# Fitting a nanobody to a sulfur carrier protein

How does a binder cover a patch of nonpolar side chains while accommodating the charges and exposed backbone around it? That is the problem at this site on the molybdopterin synthase sulfur carrier subunit from Candidatus Marsarchaeota group 1. All structures and binding changes here are computed, not measured.

Target sequence: MKVRVKYFARVKEETSLGEEEFELSSGEKLSELLQRVLQKHPSLKSILLDEKGELKKGYQLFKNGKNSLKDEVLSDGDVVAIIPPVAGG

Starting nanobody: QVQLVESGGGLVQAGGSLRLSCAASGSISNIIMMGWYRQAPGKQRELVATIYLGSYLDYADSVKGRFTISRDNAKNTVYLQMNSLKPEDTAVYYCRHLVDSPPGAREYWGQGTQVTVSS

A model of the two together, with the target as the first chain:
């Protein structure tokens, strides 16, 4: 199945991409997609993950326009956005 | 610099309708999300409706089927059509925009417009 990832702010700058398509196996989840993103773009680890390996405070994963608070299963054609933290003024 | 200004609030009887508007005072590009939030006295601010990436719509369960979010890109205006209003919809309604503004995102809030629904 194919899933599209949207990049913004520092992630967009680091990858030089506004979006990217990934080929996934059936039943893969958001966490597995994030691993594929980090495998392809290793420099994103220090941008996205804290020292415990969890998504840094302020970053959010949205699936099809909805903030994903759980590790949801992905479907063909899903659009996932890595939403950057709100910068001060 | 962008300022958001809400309008269209007021007093309405239960079962009635109101249409809220949110206008930006300047040009906005690279919008990630536009939305409406509300806060009733003594409660936390809650999501009402959003337009995400220009095309994905999300609604709170309590307003699904009654409220419709829409936008006019030519004017950078977002609307909330509120039908079948209930007293529990009474709140201050806030417009929010989230904009891609490297190195992060920039958040804009309006000052709010009061909606009061009488029984």
């Amino acid at each position: 199945m194919k899933v599209r990832v949207k990049y913004f702010a520092r992630v967009k700058e680091e990858t030089s991409l506004g979006e990217e398509e990934f080929e996934l196996s059936s039943g893969e989840k958001l966490s597995e997609l994030l691993q594929r993103v980090l495998q392809k773009h290793p420099s994103l680890k220090s941008i996205l993950l804290d020292e415990k390996g969890e998504l840094k405070k302020g970053y959010q994963l949205f699936k099809n326009g909805k903030n994903s608070l759980k590790d949801e299963v992905l479907s063909d054609g899903d659009v996932v956005a890595i939403i950057p933290p709100v910068a001060g003024g | 610099q962008v300022q958001l200004v809400e309008s269209g609030g007021g007093l309405v009887q239960a079962g009635g309708s109101l249409r809220l508007s949110c206008a930006a005072s300047g040009s906005i590009s690279n919008i990630i999300m536009m939305g409406w939030y509300r806060q009733a006295p003594g409660k936390q601010r809650e999501l009402v409706a959003t337009i995400y990436l220009g095309s994905y719509l999300d609604y709170a369960d309590s307003v699904k089927g009654r409220f419709t979010i829409s936008r006019d890109n030519a004017k950078n205006t977002v609307y909330l059509q509120m039908n079948s209003l209930k007293p529990e919809d009474t709140a201050v309604y806030y417009c929010r925009h989230l904009v891609d503004s490297p190195p992060g995102a920039r958040e804009y809030w309006g000052q709010g417009t009061q909606v009061t629904v009488s029984s």

Numbering runs sequentially along each chain rather than following an antibody scheme. Mutations are always in the binder, and each mutant is made from and compared with the best design so far.

## Ile32 to Leu

Problem: Predict the direction in which Ile32 to Leu shifts affinity for the target.

Solution: Downward; affinity likely drops. Ile32, in CDR1, rests against target Phe8, and the mutant has no reliable placement. Leucine is equally nonpolar but branches farther out, so shape may matter here. The starting design stays.

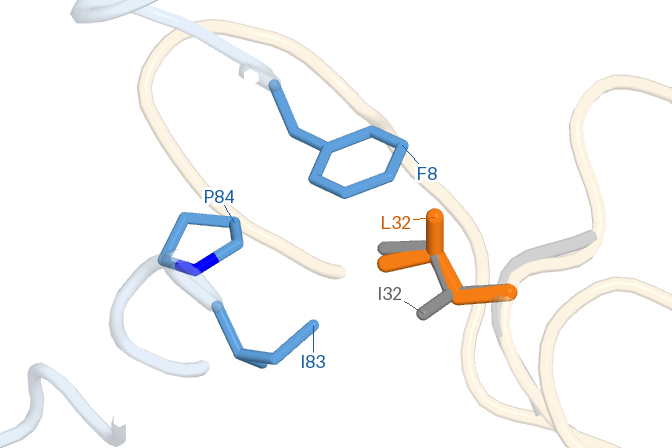
Ile32 to Leu near target Phe8, Ile83 and Pro84, with the old side chain gray, the new one orange and target residues blue. Only one of the repeated predictions is pictured each time, with dashes for its possible hydrogen bonds; the text follows the consensus of the predictions, so the two can differ.

## Ala105 to Trp

Problem: Does Ala105 to Trp improve predicted binding?

Solution: No, it makes it worse. The backbone of Ala105, in CDR3, hydrogen-bonds to that of target Pro85 and Ala87. The mutant's placement is uncertain, but a bulky indole could crowd this close pairing. Alanine stays.

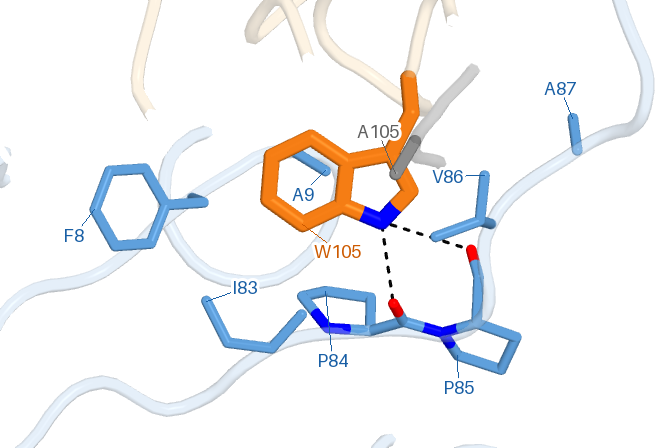
Ala105 to Trp near target Phe8, Ala9 and Ile83 through Ala87.

## Pro103 to Tyr

Problem: Is the Pro103 to Tyr mutant predicted to be the better binder?

Solution: Yes, predicted better. In CDR3, Pro103 grazes target Ala9 and Arg10, whereas tyrosine grazes target Ala87, and binder Pro102 leaves target Ala9. These light contacts hardly explain the gain; removing proline may let the loop settle differently. Tyr103 is carried forward.

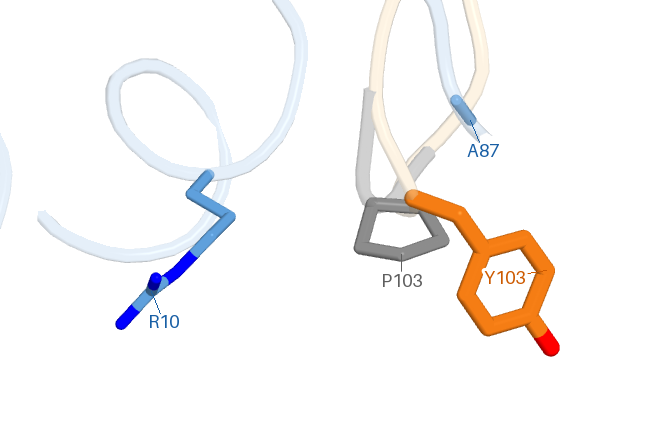
Pro103 to Tyr near target Arg10 and Ala87.

## Ala105 to Met

Problem: Is Ala105 to Met a good or bad idea for binding?

Solution: Neither, really; predicted binding holds steady. Flexible methionine reaches target Ala9 and Pro84 and keeps the backbone bond to Ala87. The bond to target Pro85 goes, as does binder Pro102's contact with target Glu13, so gains and losses may cancel. Alanine stays.

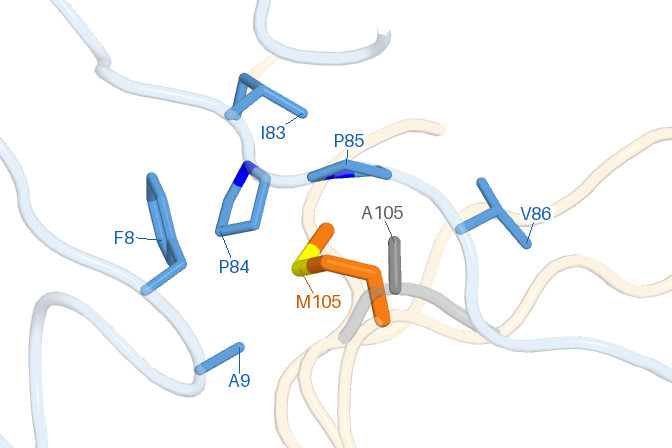
Ala105 to Met near target Phe8, Ala9 and Ile83 through Val86.

## Ile32 to Pro and Tyr52 to Leu

Problem: Predict how Ile32 to Pro with Tyr52 to Leu shifts affinity.

Solution: Downward; affinity likely drops sharply, and no dependable complex emerges. Ile32 meets target Phe8, while Tyr52, in CDR2, covers target Phe62, Gly65, Ala81 and Ile83. Proline may distort CDR1 and leucine lacks a broad ring, but their effects cannot be separated. Neither is kept.

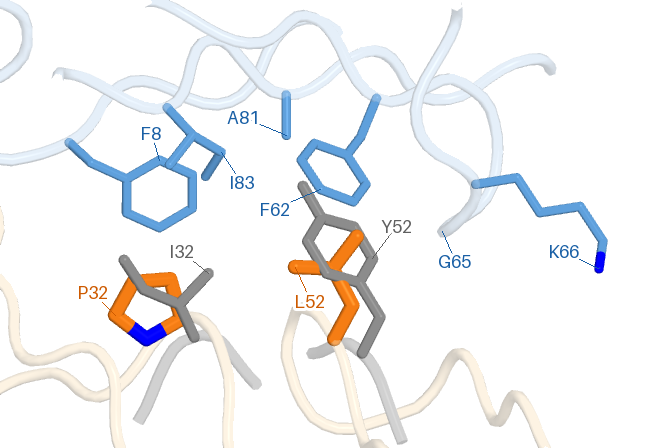
Ile32 to Pro and Tyr52 to Leu near target Phe8, Phe62, Gly65, Ala81 and Ile83.

## Ser101 to Val

Problem: Does Ser101 to Val improve predicted binding?

Solution: No, it makes it worse. Either side chain only brushes target Ala9, but neighboring binder Pro102 loses target Glu13. Branched valine may shift CDR3 without burying useful surface. Serine stays.

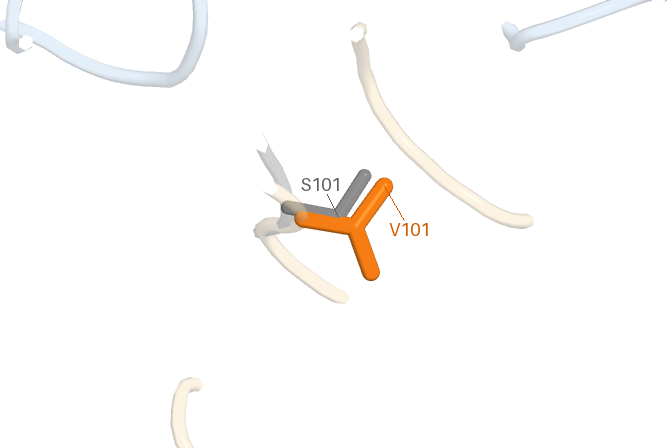
Ser101 to Val, with no target residue close enough to be drawn.

## Tyr56 to Ser and Gly104 to Leu

Problem: Is the mutant with Tyr56 to Ser and Gly104 to Leu predicted to bind better?

Solution: No, predicted comparable. In CDR2, Tyr56 lies against target Asn64, Gly65 and Val79; serine only skims Asn64. In CDR3, leucine firms up glycine's faint contacts with target Pro85 and Ala87, while binder Leu98 and Ala105 gain target Val86. One loop may compensate for the other. Neither mutation is kept.

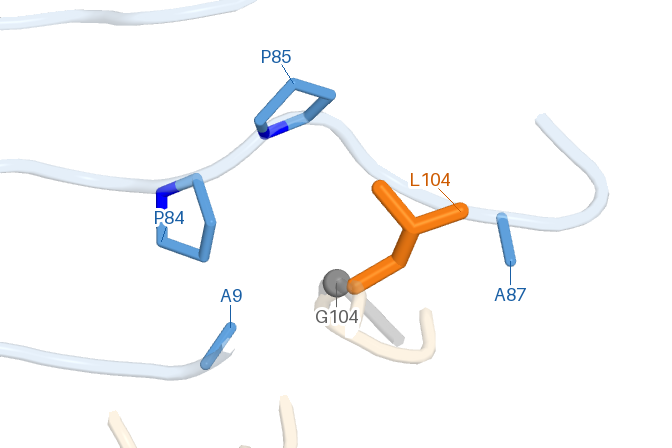
Gly104 to Leu near target Ala9, Pro84, Pro85 and Ala87.

## Tyr56 to Gln and Tyr103 to Lys

Problem: Is Tyr56 to Gln with Tyr103 to Lys a good or bad idea?

Solution: Neither; predicted binding holds steady. Gln56 keeps target Asn64, loses Val79 and hydrogen-bonds to the Gly65 backbone. Lys103, like tyrosine, makes only glancing contact, now with target Ala9 and Arg10 as well as Ala87. Neither ring seems essential, though both tyrosines stay.

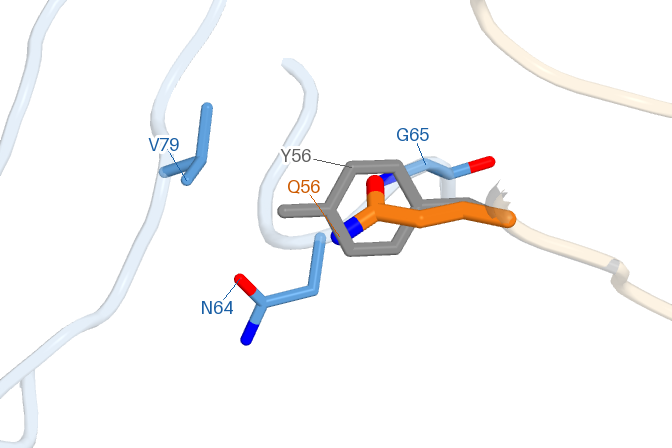
Tyr56 to Gln near target Asn64, Gly65 and Val79.

## Ala105 to Val

Problem: Predict the direction in which Ala105 to Val shifts affinity.

Solution: Neither direction; affinity is likely unchanged. Valine nestles against target Pro84 and Val86, keeping the backbone bond to Ala87 but losing that to Pro85. As with methionine, added nonpolar contact may just repay the lost bond. Alanine stays.

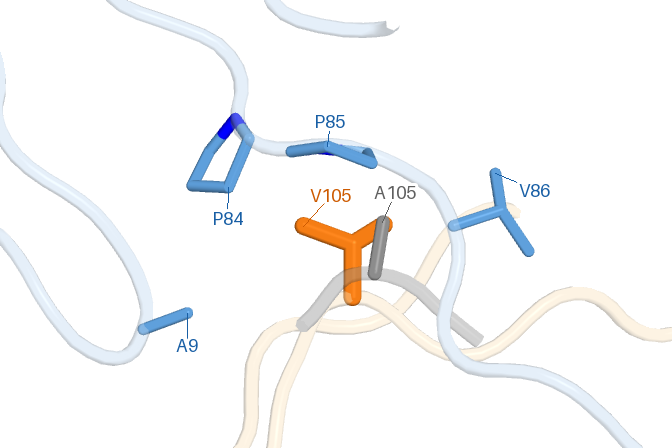
Ala105 to Val near target Ala9, Pro84, Pro85 and Val86.

## Leu53 to Pro and Tyr56 to Met

Problem: Does Leu53 to Pro with Tyr56 to Met improve predicted binding?

Solution: No, it makes it worse, and the placement is unreliable. Leu53, in CDR2, leans on target Lys6 and Phe8, and Tyr56 on target Asn64, Gly65 and Val79. Position 56 has tolerated other replacements, so the rigid proline is the likelier cause, though unproven. Neither is kept.

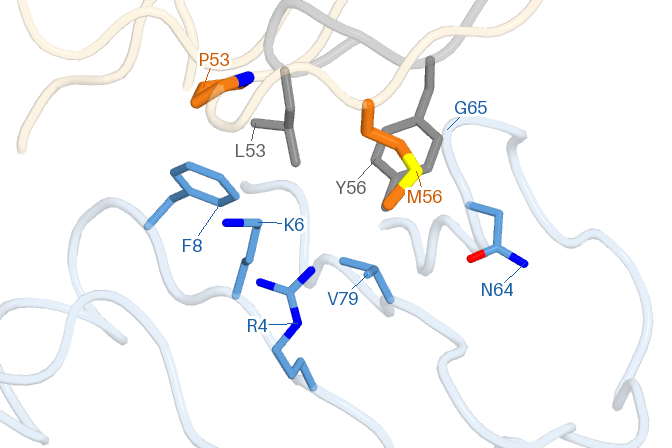
Leu53 to Pro and Tyr56 to Met near target Lys6, Phe8, Asn64, Gly65 and Val79.

## Gly104 to Asn

Problem: Is the Gly104 to Asn mutant predicted to be the better binder?

Solution: No, predicted comparable. Glycine skims target Ala9, Pro84, Pro85 and Ala87. Asparagine sits more firmly against Pro85 and Ala87, but its amide gains no hydrogen bond, which may limit the benefit. Glycine stays.

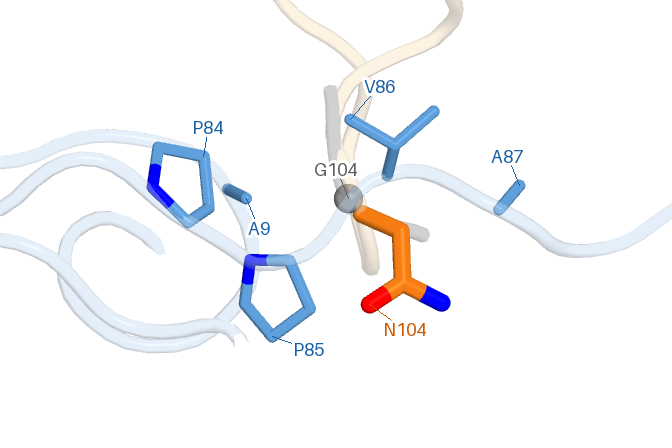
Gly104 to Asn near target Ala9 and Pro84 through Ala87.

## Gly104 to Asp

Problem: Is Gly104 to Asp a good or bad idea for binding?

Solution: Neither, really; predicted binding holds steady. Aspartate replaces glycine's faint contacts with a firmer one to target Ala87. Its charge has no partner yet is tolerated, suggesting a position partly open to water. Glycine stays.

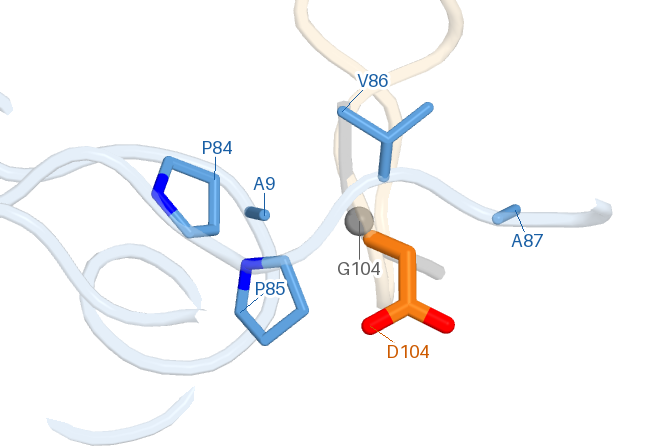
Gly104 to Asp near target Ala9 and Pro84 through Ala87.

## Tyr52 to Phe

Problem: Predict the direction in which Tyr52 to Phe shifts affinity.

Solution: Upward; affinity likely rises sharply. Both rings contact target Phe62, Gly65, Ala81 and Ile83, so new contacts do not explain it. Tyrosine's hydroxyl probably pays to shed water in this nonpolar patch without gaining a hydrogen bond, a cost phenylalanine avoids. Phe52 is carried forward.

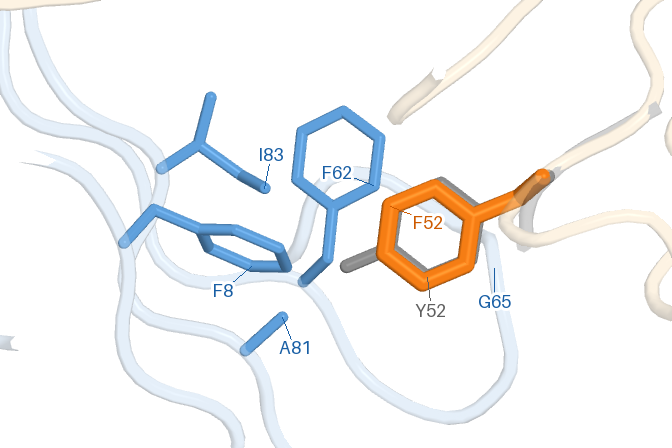
Tyr52 to Phe near target Phe8, Phe62, Gly65, Ala81 and Ile83.

## Asp58 to Tyr

Problem: Does Asp58 to Tyr improve predicted binding?

Solution: No, it makes it worse. Either residue meets target Lys66 from CDR2, but binder Tyr56 now loses target Gly65, and binder Pro102 loses target Glu13 and a backbone bond to Arg10. The larger ring may nudge the whole nanobody out of position. Aspartate stays.

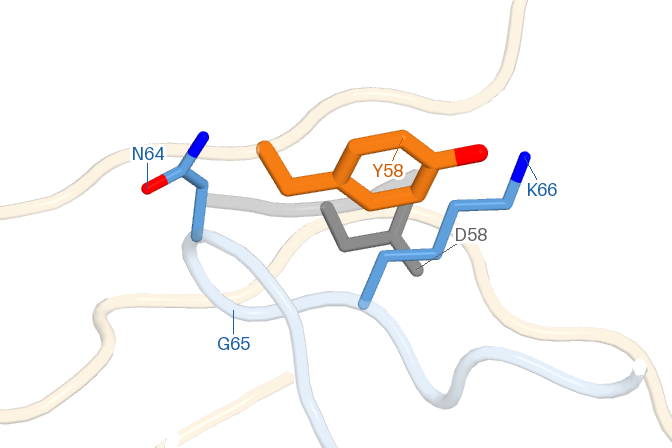
Asp58 to Tyr near target Asn64, Gly65 and Lys66.

## Asp58 to Asn and Ala105 to Met

Problem: Is the mutant with Asp58 to Asn and Ala105 to Met predicted to bind better?

Solution: Yes, predicted better. Asn58 keeps target Lys66 and adds a hydrogen bond to the Gly65 backbone, plausibly because its amide can donate one where aspartate cannot. Met105 again trades the bond to target Pro85 for contact with Ala9 and Pro84, while binder Pro102 loses target Arg10 and Glu13. Methionine alone was neutral, which points toward Asn58, but that comparison preceded Phe52, so the credit is uncertain. Both are carried forward.

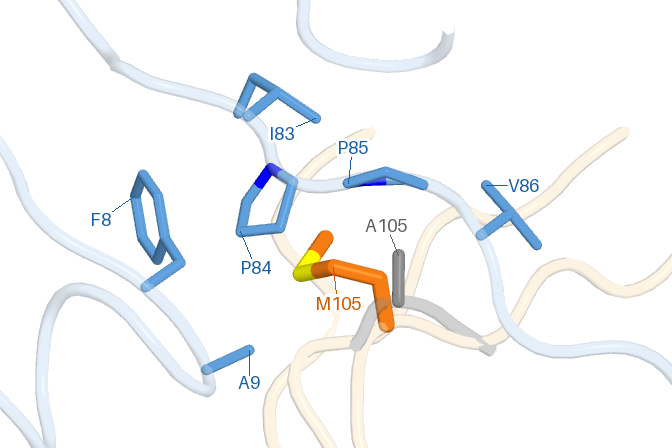
Ala105 to Met near target Phe8, Ala9 and Ile83 through Val86.

## Leu98 to Asp

Problem: Is Leu98 to Asp a good or bad idea for binding?

Solution: A bad idea; predicted binding drops steeply, with no trustworthy placement. Leu98, in CDR3, only lightly touches target Ile83 and Val86, but a charge beside these nonpolar residues is probably costly. Leucine may also support its own loop, and it stays.

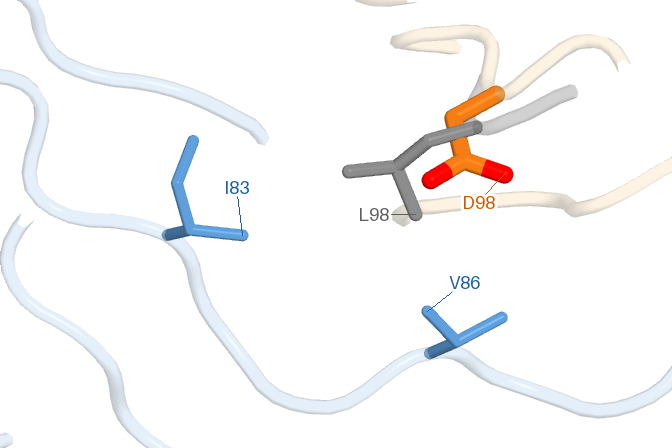
Leu98 to Asp near target Ile83 and Val86.

## Leu53 to Glu and Met105 to Tyr

Problem: Predict how Leu53 to Glu with Met105 to Tyr shifts affinity.

Solution: Downward; affinity likely drops sharply, and the complex is poorly defined. Glutamate puts charge where leucine meets target Lys6 and Phe8. Tyrosine puts a rigid ring where methionine fits against target Ala9 and Pro84, recalling Trp105. Either could be responsible, and neither is kept.

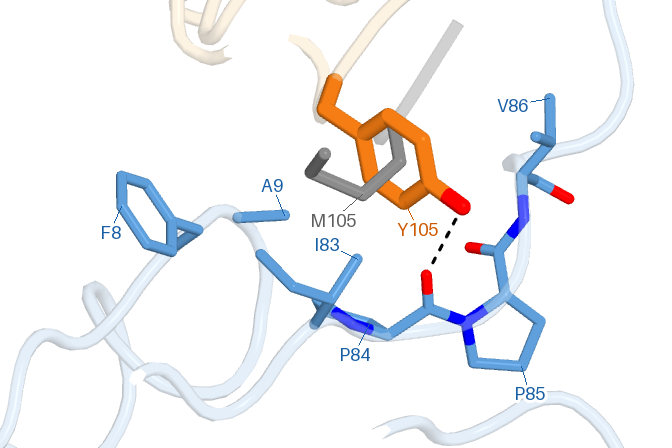
Met105 to Tyr near target Phe8, Ala9 and Ile83 through Val86.

## Gly104 to Trp

Problem: Does Gly104 to Trp improve predicted binding?

Solution: Yes. Glycine here only brushes target Ala9, whereas tryptophan rests on target Ala87. Binder Tyr103 gains a backbone bond to target Arg10, and binder Met105 exchanges target Ala9 for Phe8 and regains the backbone bond to Pro85. Smaller replacements also reached Ala87 without a gain, albeit in an earlier design, so the benefit may come from reseating the loop. Trp104 is carried forward.

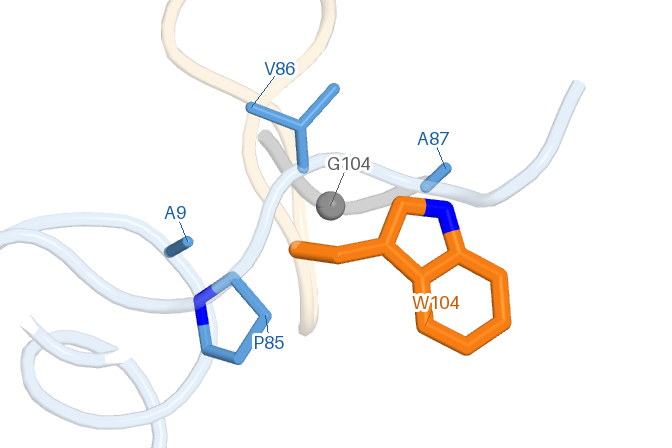
Gly104 to Trp near target Ala9, Pro85, Val86 and Ala87.

## Phe52 to Tyr and Asp100 to Asn

Problem: Is the mutant with Phe52 to Tyr and Asp100 to Asn predicted to bind better?

Solution: No, predicted far worse. Tyr52 keeps target Phe62 and Gly65 but loses Ala81 and Ile83. Asn100, in CDR3, retains contact with target Phe8 and the hydrogen bond to the Ala9 backbone, but loses aspartate's salt bridge to Lys12. The earlier comparison at position 52 implicates the hydroxyl; the salt bridge's share is unknown. Neither is kept.

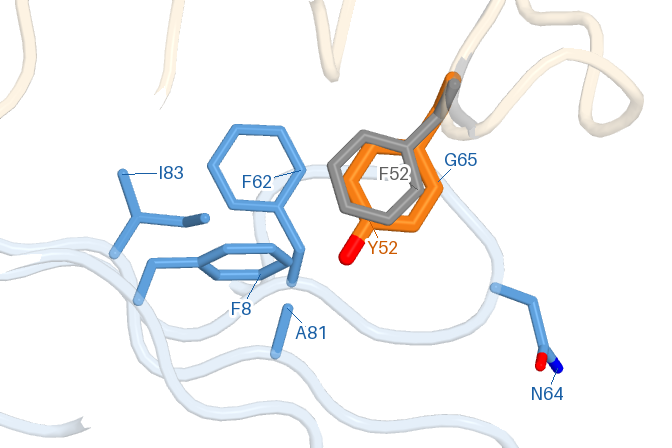
Phe52 to Tyr near target Phe8, Phe62, Gly65, Ala81 and Ile83.

## What this target wants

The best design overall carries Phe52, Asn58, Tyr103, Trp104 and Met105. It is predicted to bind far better than the start, with a confidently modelled interface.

Final sequence: QVQLVESGGGLVQAGGSLRLSCAASGSISNIIMMGWYRQAPGKQRELVATIFLGSYLNYADSVKGRFTISRDNAKNTVYLQMNSLKPEDTAVYYCRHLVDSPYWMREYWGQGTQVTVSS

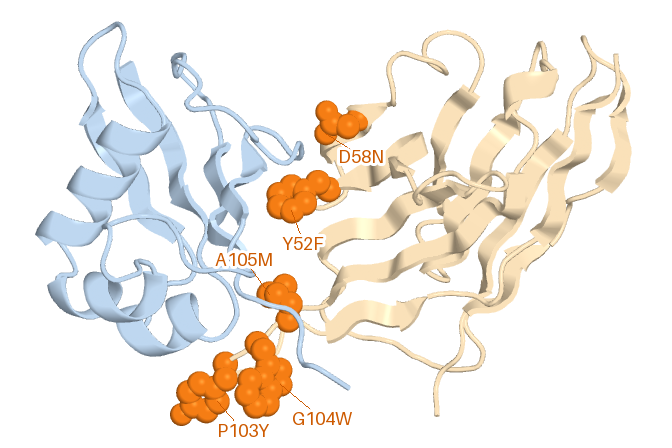
The final complex, with the target pale blue, the binder pale orange and side chains that differ from the start as orange spheres.

The predictions favor a nonpolar center: a ring without a hydroxyl at binder position 52 against target Phe62, Ala81 and Ile83, with Ile32 and Leu53 against target Phe8 and Leu98 near target Ile83 and Val86. At the edges, they favor a small amide at 58 beside target Lys66 and keeping Asp100 paired with target Lys12, though neither was varied alone to confirm that choice. Position 56 appears permissive.

In CDR3, they favor backbone pairing with target Arg10, Pro85 and Ala87, supported by a residue other than proline at 103, tryptophan at 104 and a small or flexible nonpolar side chain at 105. They disfavor large rings at 58 and 105, charge at 98, valine at 101 and even leucine at 32. Proline at 32 or 53 and glutamate at 53 are also suspect, on evidence from paired mutations only.